# Mutational analysis of a nanobody designed against a copper-binding protein

Target, a copper-binding protein: MKLRYSFCVSLLVCLLASQWVAADDITRRATRLEPLELNAADGFSIKRYELEAGVYYRWRIQSDGLEEYKLLAPDFFRESWIDQVVVEGLEVKPMGLHAVEFDRSGQMDVWFVTIRPGTYPFYIEGLERQGFSGEFVVK

Starting nanobody (both chains numbered sequentially): QVQLQESGGGLVQPGGSLRLSCAASGDISNVILRGWYRQSPGKQRELVATIVGEDTAFHVYSVKGRFTISRENAKNAWYLQMNSLKPEDTGVYYCHALDYDNEQSWGQGTQVTVSS

The two are predicted to dock like this:
Amino acid sequence: MKLRYSFCVSLLVCLLASQWVAADDITRRATRLEPLELNAADGFSIKRYELEAGVYYRWRIQSDGLEEYKLLAPDFFRESWIDQVVVEGLEVKPMGLHAVEFDRSGQMDVWFVTIRPGTYPFYIEGLERQGFSGEFVVK
Amino acid sequence: QVQLQESGGGLVQPGGSLRLSCAASGDISNVILRGWYRQSPGKQRELVATIVGEDTAFHVYSVKGRFTISRENAKNAWYLQMNSLKPEDTGVYYCHALDYDNEQSWGQGTQVTVSS
């Protein structure tokens, strides 16, 4: 009997924490893209993102650590504004990006605003034919 | 919320110049984009130029070299200097803002007419 009521109280607390997190997102509500997973066996988890111009996005990129991955999207980065790159909670405020590189397992969040419409490739250098080729479509 | 008001539109001959002004008021602390769009007759509204972040300017290629976007730092205003105007530049010009919450704000528009 006590364990069942303790479970119900824990569920309620989780729901309240969920609502609290949603309220804290009001000032920084970038559209969160589906995370890009870098998997040595499967390549990119997502090969096409359809975006709207003039929108603030967060792009999460996650490496399995089984290859060295140099991710390039030079035309996309040139035609967008890169607000920040976040690694381990540390924020880098770049004047632009050429590449992001994973030498081991880990995660990077790229926060950006799309500016010019167009279709822009993204790829892993040297691994394009192994499933590491994709595109942003910005409309 | 951010409120925007345009001024400076009008009738001008080809080759002429106009300077549009956008005055912003309200909660401007989180604005990312400060820009200008236009809507030509029979077309959808399109980007002309925008300032991103602190001072990074983007211009569409059809106006590059002719139009210059600028802002006044301590003031809540940005401008579009339009030189070498062509009949194709005719349309309603809207100032535009985007904030970190993905909320867009638009002015009511100012008419620009380029004709002989």

All structures and binding effects described here come from computation rather than experiment.

## 1. V52I/N102G

The V52I/N102G variant is predicted to bind far worse than the starting design, the initial reference. There, Val52 in CDR2 rests against target Trp81 and Ile115, while Asn102 in CDR3 contacts target Tyr56 and hydrogen-bonds to its backbone and that of Arg29. Glycine cannot supply those side-chain bonds, but no reliable pose emerges and either mutation could be responsible.

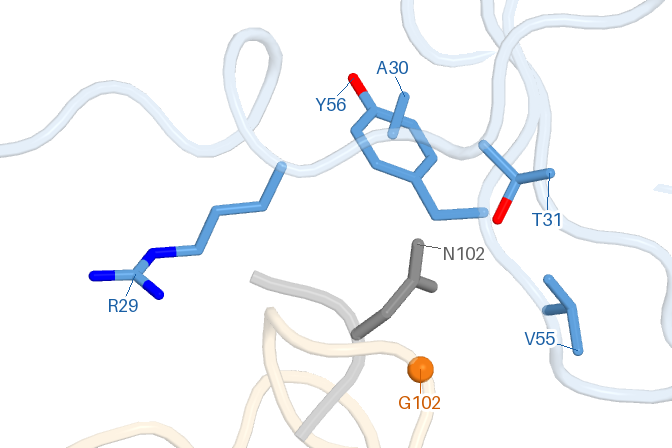
N102G near target Arg29 and Tyr56, with the old side chain gray, the new orange and target residues blue. These views use one predicted model apiece and draw its polar contacts as dashes; the text follows the consensus of the predictions, so the two can differ.

## 2. I32L/N102L

Introduced into this binder, I32L/N102L is a large setback for predicted binding. Leucine reshapes Ile32 in CDR1, which lies against target Tyr56, Trp81 and Val113, and removes the hydrogen-bonding amide of binder Asn102. The complex becomes uncertain, and the two effects cannot be separated.

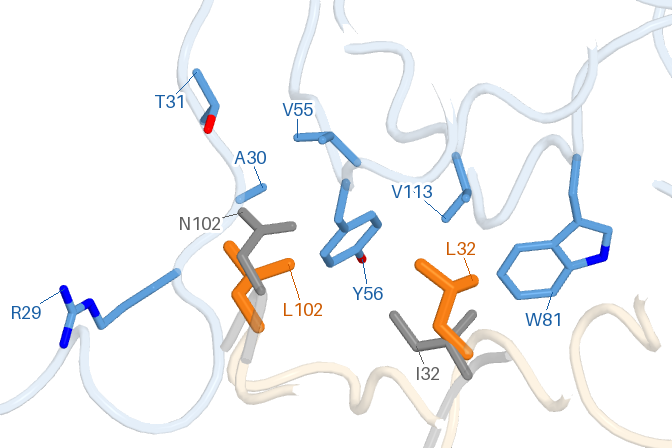
I32L/N102L overlaid on the reference pose, near target Arg29, Tyr56 and Trp81.

## 3. F58I

Given F58I, the model expects greatly diminished binding. Phe58 in CDR2 lies against target Glu79 and Ile115. Isoleucine is also hydrophobic yet yields no dependable pose, suggesting that the ring's reach or flatness matters.

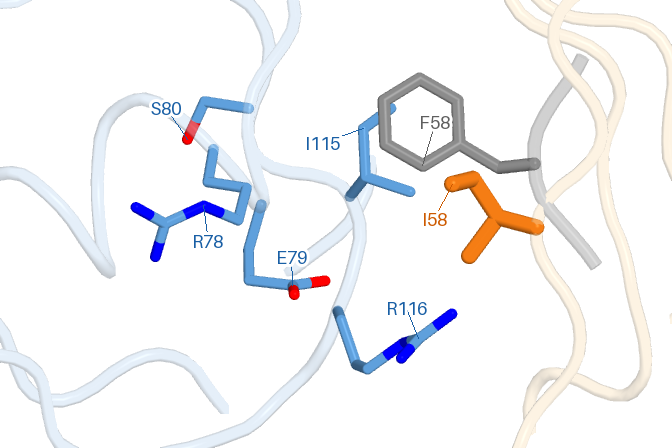
F58I near target Glu79 and Ile115.

## 4. L98A/Y100L

Consider L98A/Y100L, which is predicted to hurt binding severely. In CDR3, Leu98 covers target Val55 and Val113, while Tyr100 meets target Tyr56 and forms a backbone-to-backbone hydrogen bond with Arg29. Both replacements are smaller and may leave gaps, although the variant cannot be placed reliably.

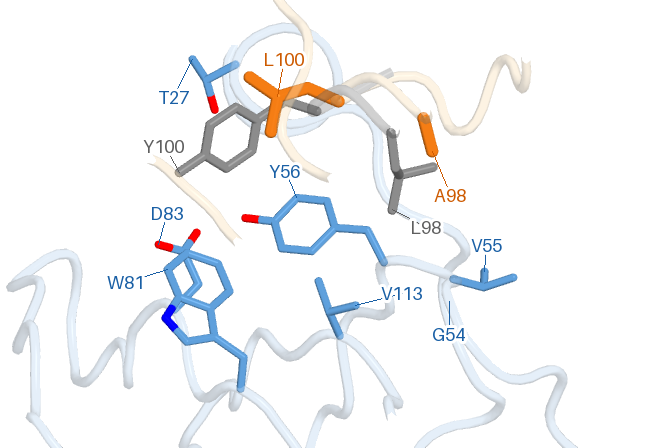
L98A/Y100L near target Val55, Tyr56 and Val113.

## 5. L98F

Next to the reference, the L98F variant has far worse predicted binding. Its placement is uncertain, but a rigid ring may fit poorly where leucine meets target Val55 and Val113.

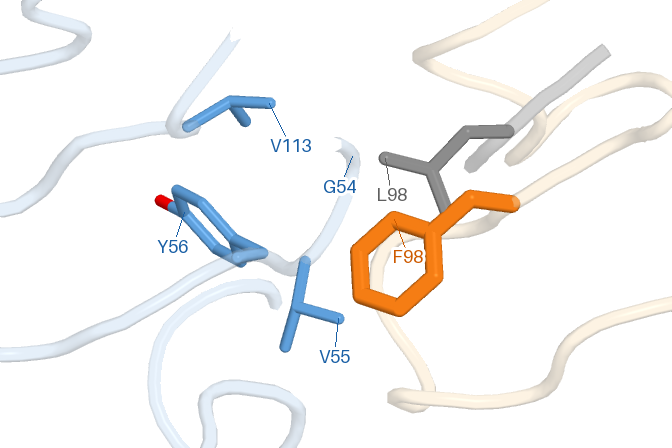
L98F near target Val55 and Val113.

## 6. Y100H/D101H

With Y100H/D101H, predicted affinity is roughly retained, and the reference stands. Binder His100 keeps tyrosine's contacts and adds target Arg28. In CDR3, Asp101 only grazed the target, whereas His101 meets target Arg29 and hydrogen-bonds to the Thr27 backbone. These gains may be offset by binder Ile32 and Leu33 both losing target Val113.

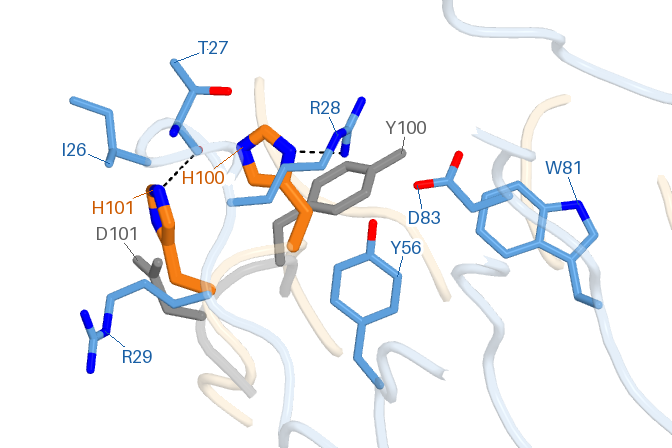
Y100H/D101H near target Thr27, Arg28, Arg29 and Tyr56.

## 7. F58V

The F58V variant is predicted to bind far worse, with no trustworthy pose. Like isoleucine, the shorter valine probably cannot replace the ring against target Glu79 and Ile115.

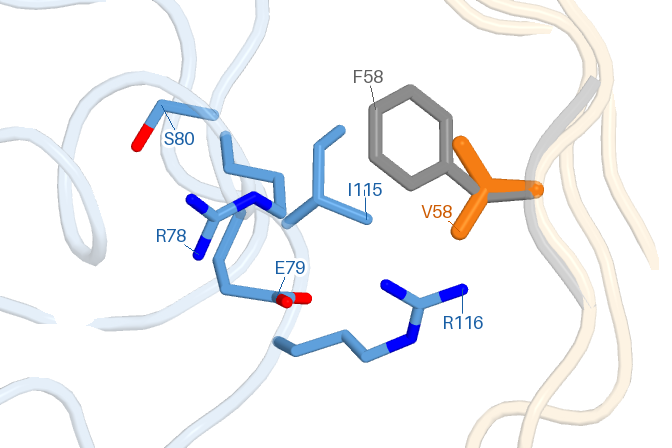
F58V overlaid on the reference pose, near target Glu79 and Ile115.

## 8. V52I

Introduced alone, V52I is a setback for predicted binding. Isoleucine keeps target Trp81 but loses Ile115, and binder Phe58 parts from target Glu79. An extra carbon on a side chain branched near the backbone may disturb the local fit.

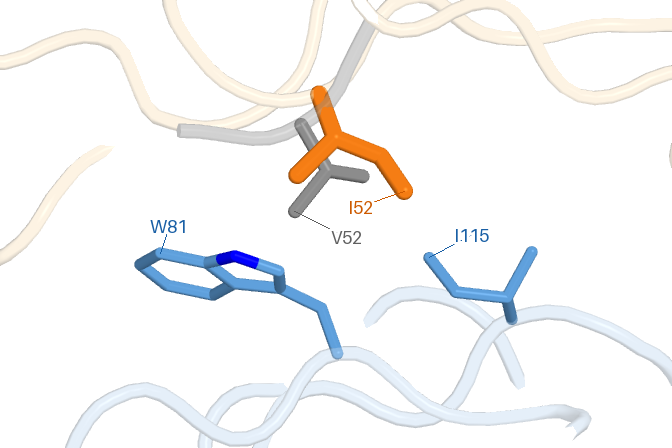
V52I near target Trp81 and Ile115.

## 9. V52Y/H59Y

Given V52Y/H59Y, the model expects much weaker binding and finds no convincing arrangement. Tyrosine may crowd target Trp81 and Ile115, which binder Val52 contacts. His59 in CDR2 bonds to target Arg116 through a backbone hydrogen bond, and its replacement could also contribute.

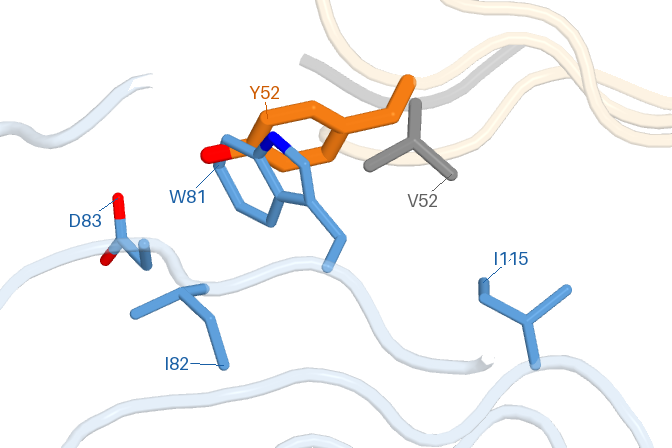
V52Y overlaid on the reference pose, near target Trp81 and Ile115.

## 10. V52M/Y100F

The pair V52M/Y100F is predicted to help binding and becomes the reference. The pose shifts: binder Met52 keeps target Trp81 but not Ile115, and Phe100 merely brushes target Arg29 and Ala30, without tyrosine's backbone bond or Tyr56 contact. Binder Ile32, Phe58 and His59 also lose target Val113, Glu79 and Arg116, respectively. These contacts do not explain the gain, and neither mutation can be credited alone.

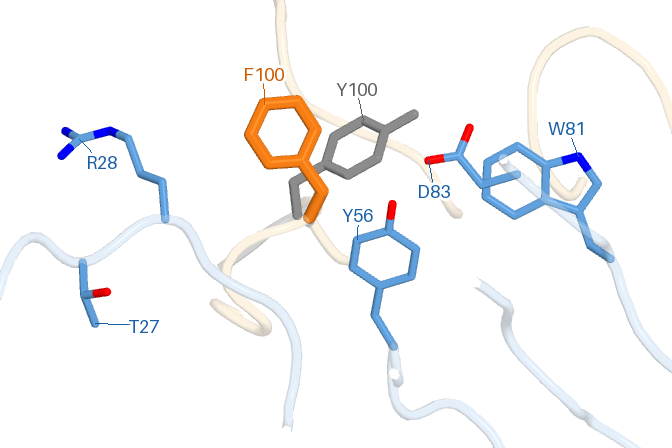
Y100F near target Arg28, Tyr56 and Trp81.

## 11. I32W

Next to the new reference, the I32W variant is expected to bind far worse. Binder Ile32 now only skims target Tyr56. Tryptophan may be too bulky here, though no reliable pose is available to show it.

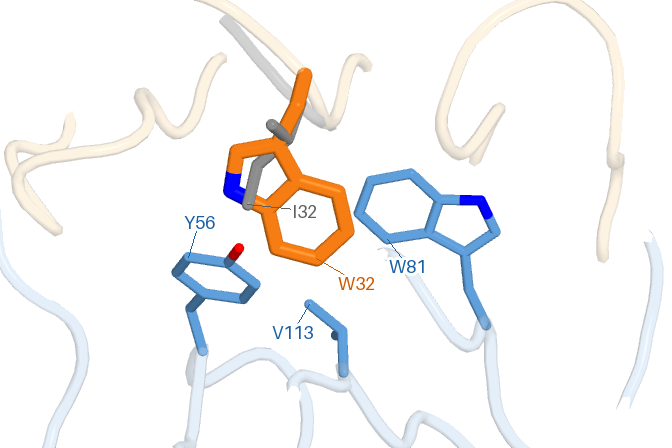
I32W overlaid on the reference pose, near target Tyr56 and Trp81.

## 12. F58T/H59E

With F58T/H59E, predicted affinity is greatly diminished and the complex is poorly defined. In the reference, binder Phe58 still meets target Ile115, while His59 has no persistent contact. Losing the ring is the likelier cause, given the earlier single mutations, but the added negative charge may contribute.

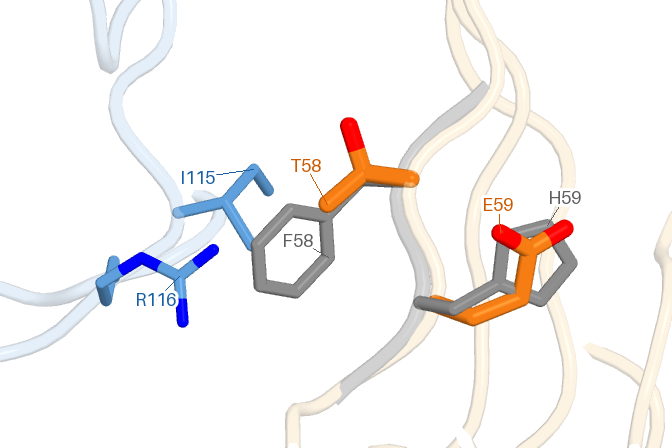
F58T/H59E overlaid on the reference pose, near target Ile115 and Arg116.

## 13. F58I/D101Y

The F58I/D101Y variant is predicted to bind far worse, without a credible pose. Binder Asp101 has no stable contact to lose, whereas Phe58 covers target Ile115. F58I alone was highly unfavorable earlier, so this result says little about Tyr101.

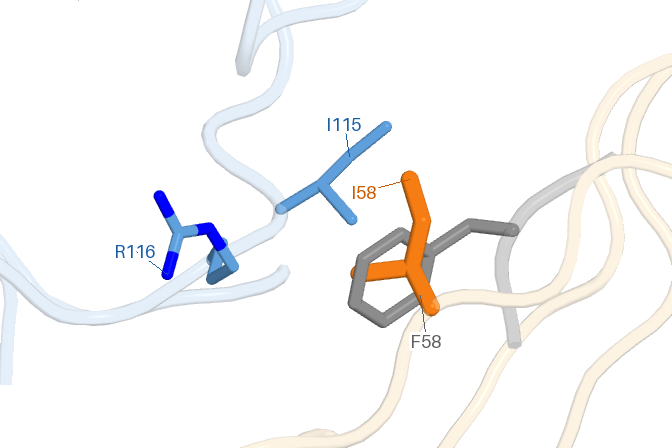
F58I near target Ile115 and Arg116.

## 14. I32L

Introduced by itself, I32L is a large setback for predicted binding and leaves the pose uncertain. Leucine is the same size as isoleucine, so branching may matter, perhaps for the shape of CDR1. The faint contact of binder Ile32 with target Tyr56 does not explain so large a loss.

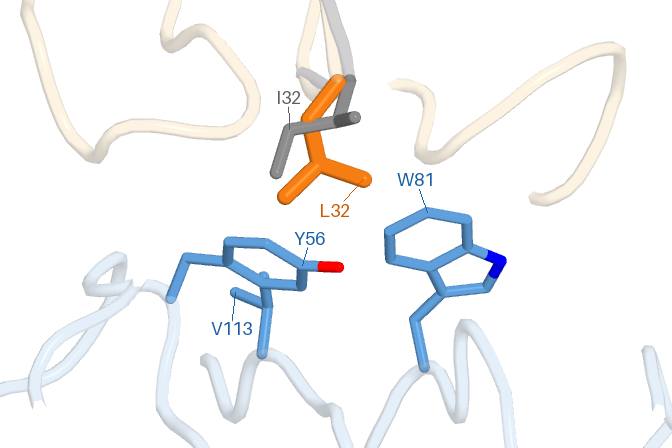
I32L overlaid on the reference pose, near target Tyr56 and Trp81.

## 15. F100W

Given F100W, the model expects sharply diminished binding. Binder Phe100 makes only glancing contact with target Arg29 and Ala30. Tryptophan's broad, rigid rings may be hard to accommodate, but its position cannot be established.

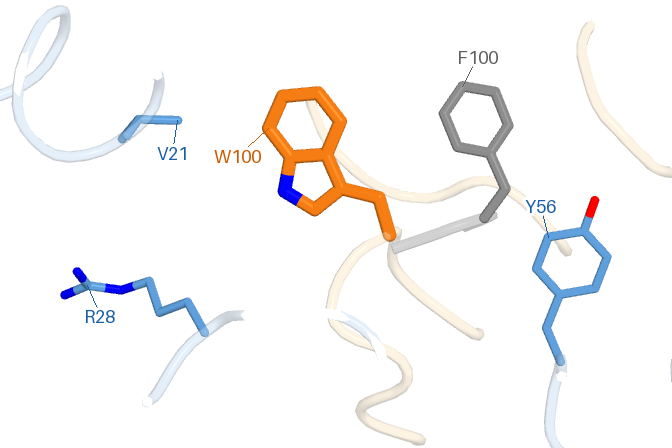
F100W near target Arg28 and Tyr56.

## 16. F100R/D101Y

The combination F100R/D101Y is predicted to help binding and replaces the reference. The pose shifts again, and binder Arg100, unlike phenylalanine, lies against target Tyr56 and forms a salt bridge with Asp83, despite the nearby positive charge of Lys93. Binder Tyr101, like the aspartate before it, makes no lasting contact. The salt bridge is a plausible source of the gain, although the arginine is not tested alone.

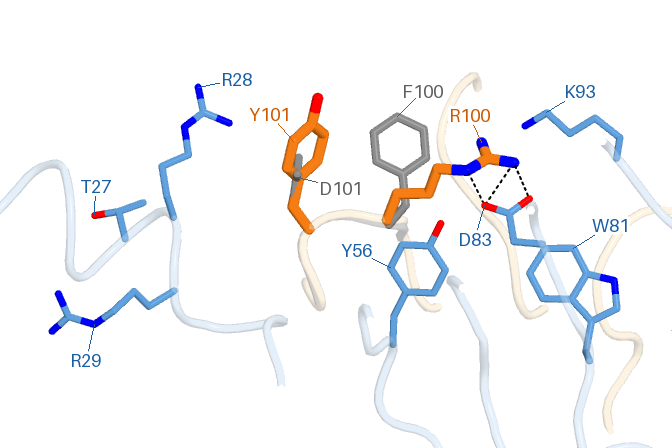
F100R/D101Y near target Tyr56, Asp83 and Lys93.

## 17. T56M

Next to the reference, the T56M variant is predicted to bind better and is carried forward. Thr56 in CDR2 scarcely reaches target Trp81, whereas methionine extends along Glu79, Ser80 and Trp81. Binder Met52 also gains target Val113. The added packing apparently outweighs any repulsion as framework Lys64 approaches target Arg116.

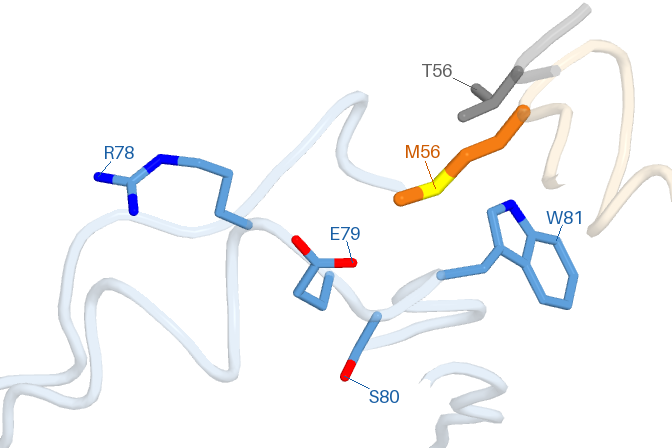
T56M near target Glu79, Ser80 and Trp81.

## 18. M56Y

With M56Y, predicted affinity is greatly diminished. The binder's tyrosine keeps target Ser80 and Trp81, loses Glu79 and hydrogen-bonds to the Arg78 backbone, while framework Leu47 gains target Ile115. The contacts do not account for so large a drop, though flexible methionine may follow this surface better than a ring.

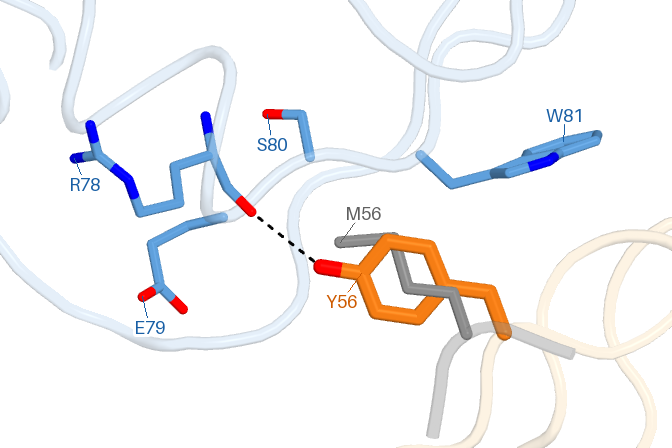
M56Y near target Arg78, Glu79, Ser80 and Trp81.

## What the predictions favor

The best design is variant 17, which carries V52M/T56M/Y100R/D101Y. It has a confidently modelled interface and is predicted to bind far better than the starting nanobody.

Final sequence: QVQLQESGGGLVQPGGSLRLSCAASGDISNVILRGWYRQSPGKQRELVATIMGEDMAFHVYSVKGRFTISRENAKNAWYLQMNSLKPEDTGVYYCHALDRYNEQSWGQGTQVTVSS

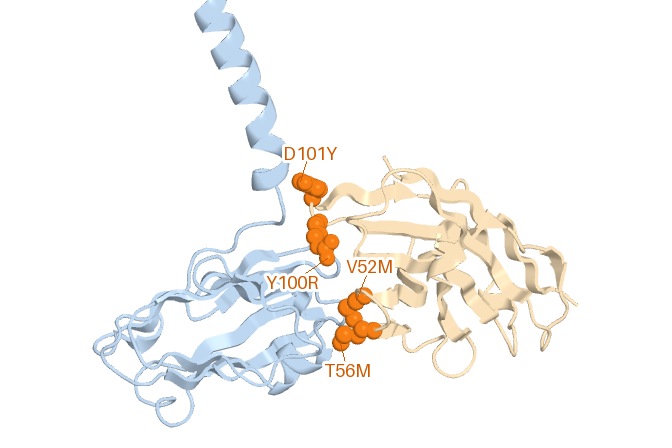
The final complex, with the target pale blue, the binder pale orange and side chains that differ from the start as orange spheres.

The predictions favor closely fitted hydrophobic side chains over target Tyr56, Trp81, Val113 and Ile115, supplied by binder Ile32, Leu33, Met52 and Phe58, with help from Thr50. Flexible methionine at binder position 56 extends this packing to target Glu79 and Ser80.

In CDR3, they favor side chains that combine packing with polar bonds. In the final model, Arg100 pairs with target Asp83, Tyr101 now contacts target Arg28 and hydrogen-bonds to Arg29, and Asn102 bonds to target Thr31 and the Tyr56 backbone. The evidence for these three residues, as for Met52, comes from paired mutations.

The predictions argue against small branched residues at binder position 58, leucine or tryptophan at 32, isoleucine at 52, tyrosine at 56, phenylalanine at 98 and tryptophan at 100. Shape appears to matter more than hydrophobicity or size alone.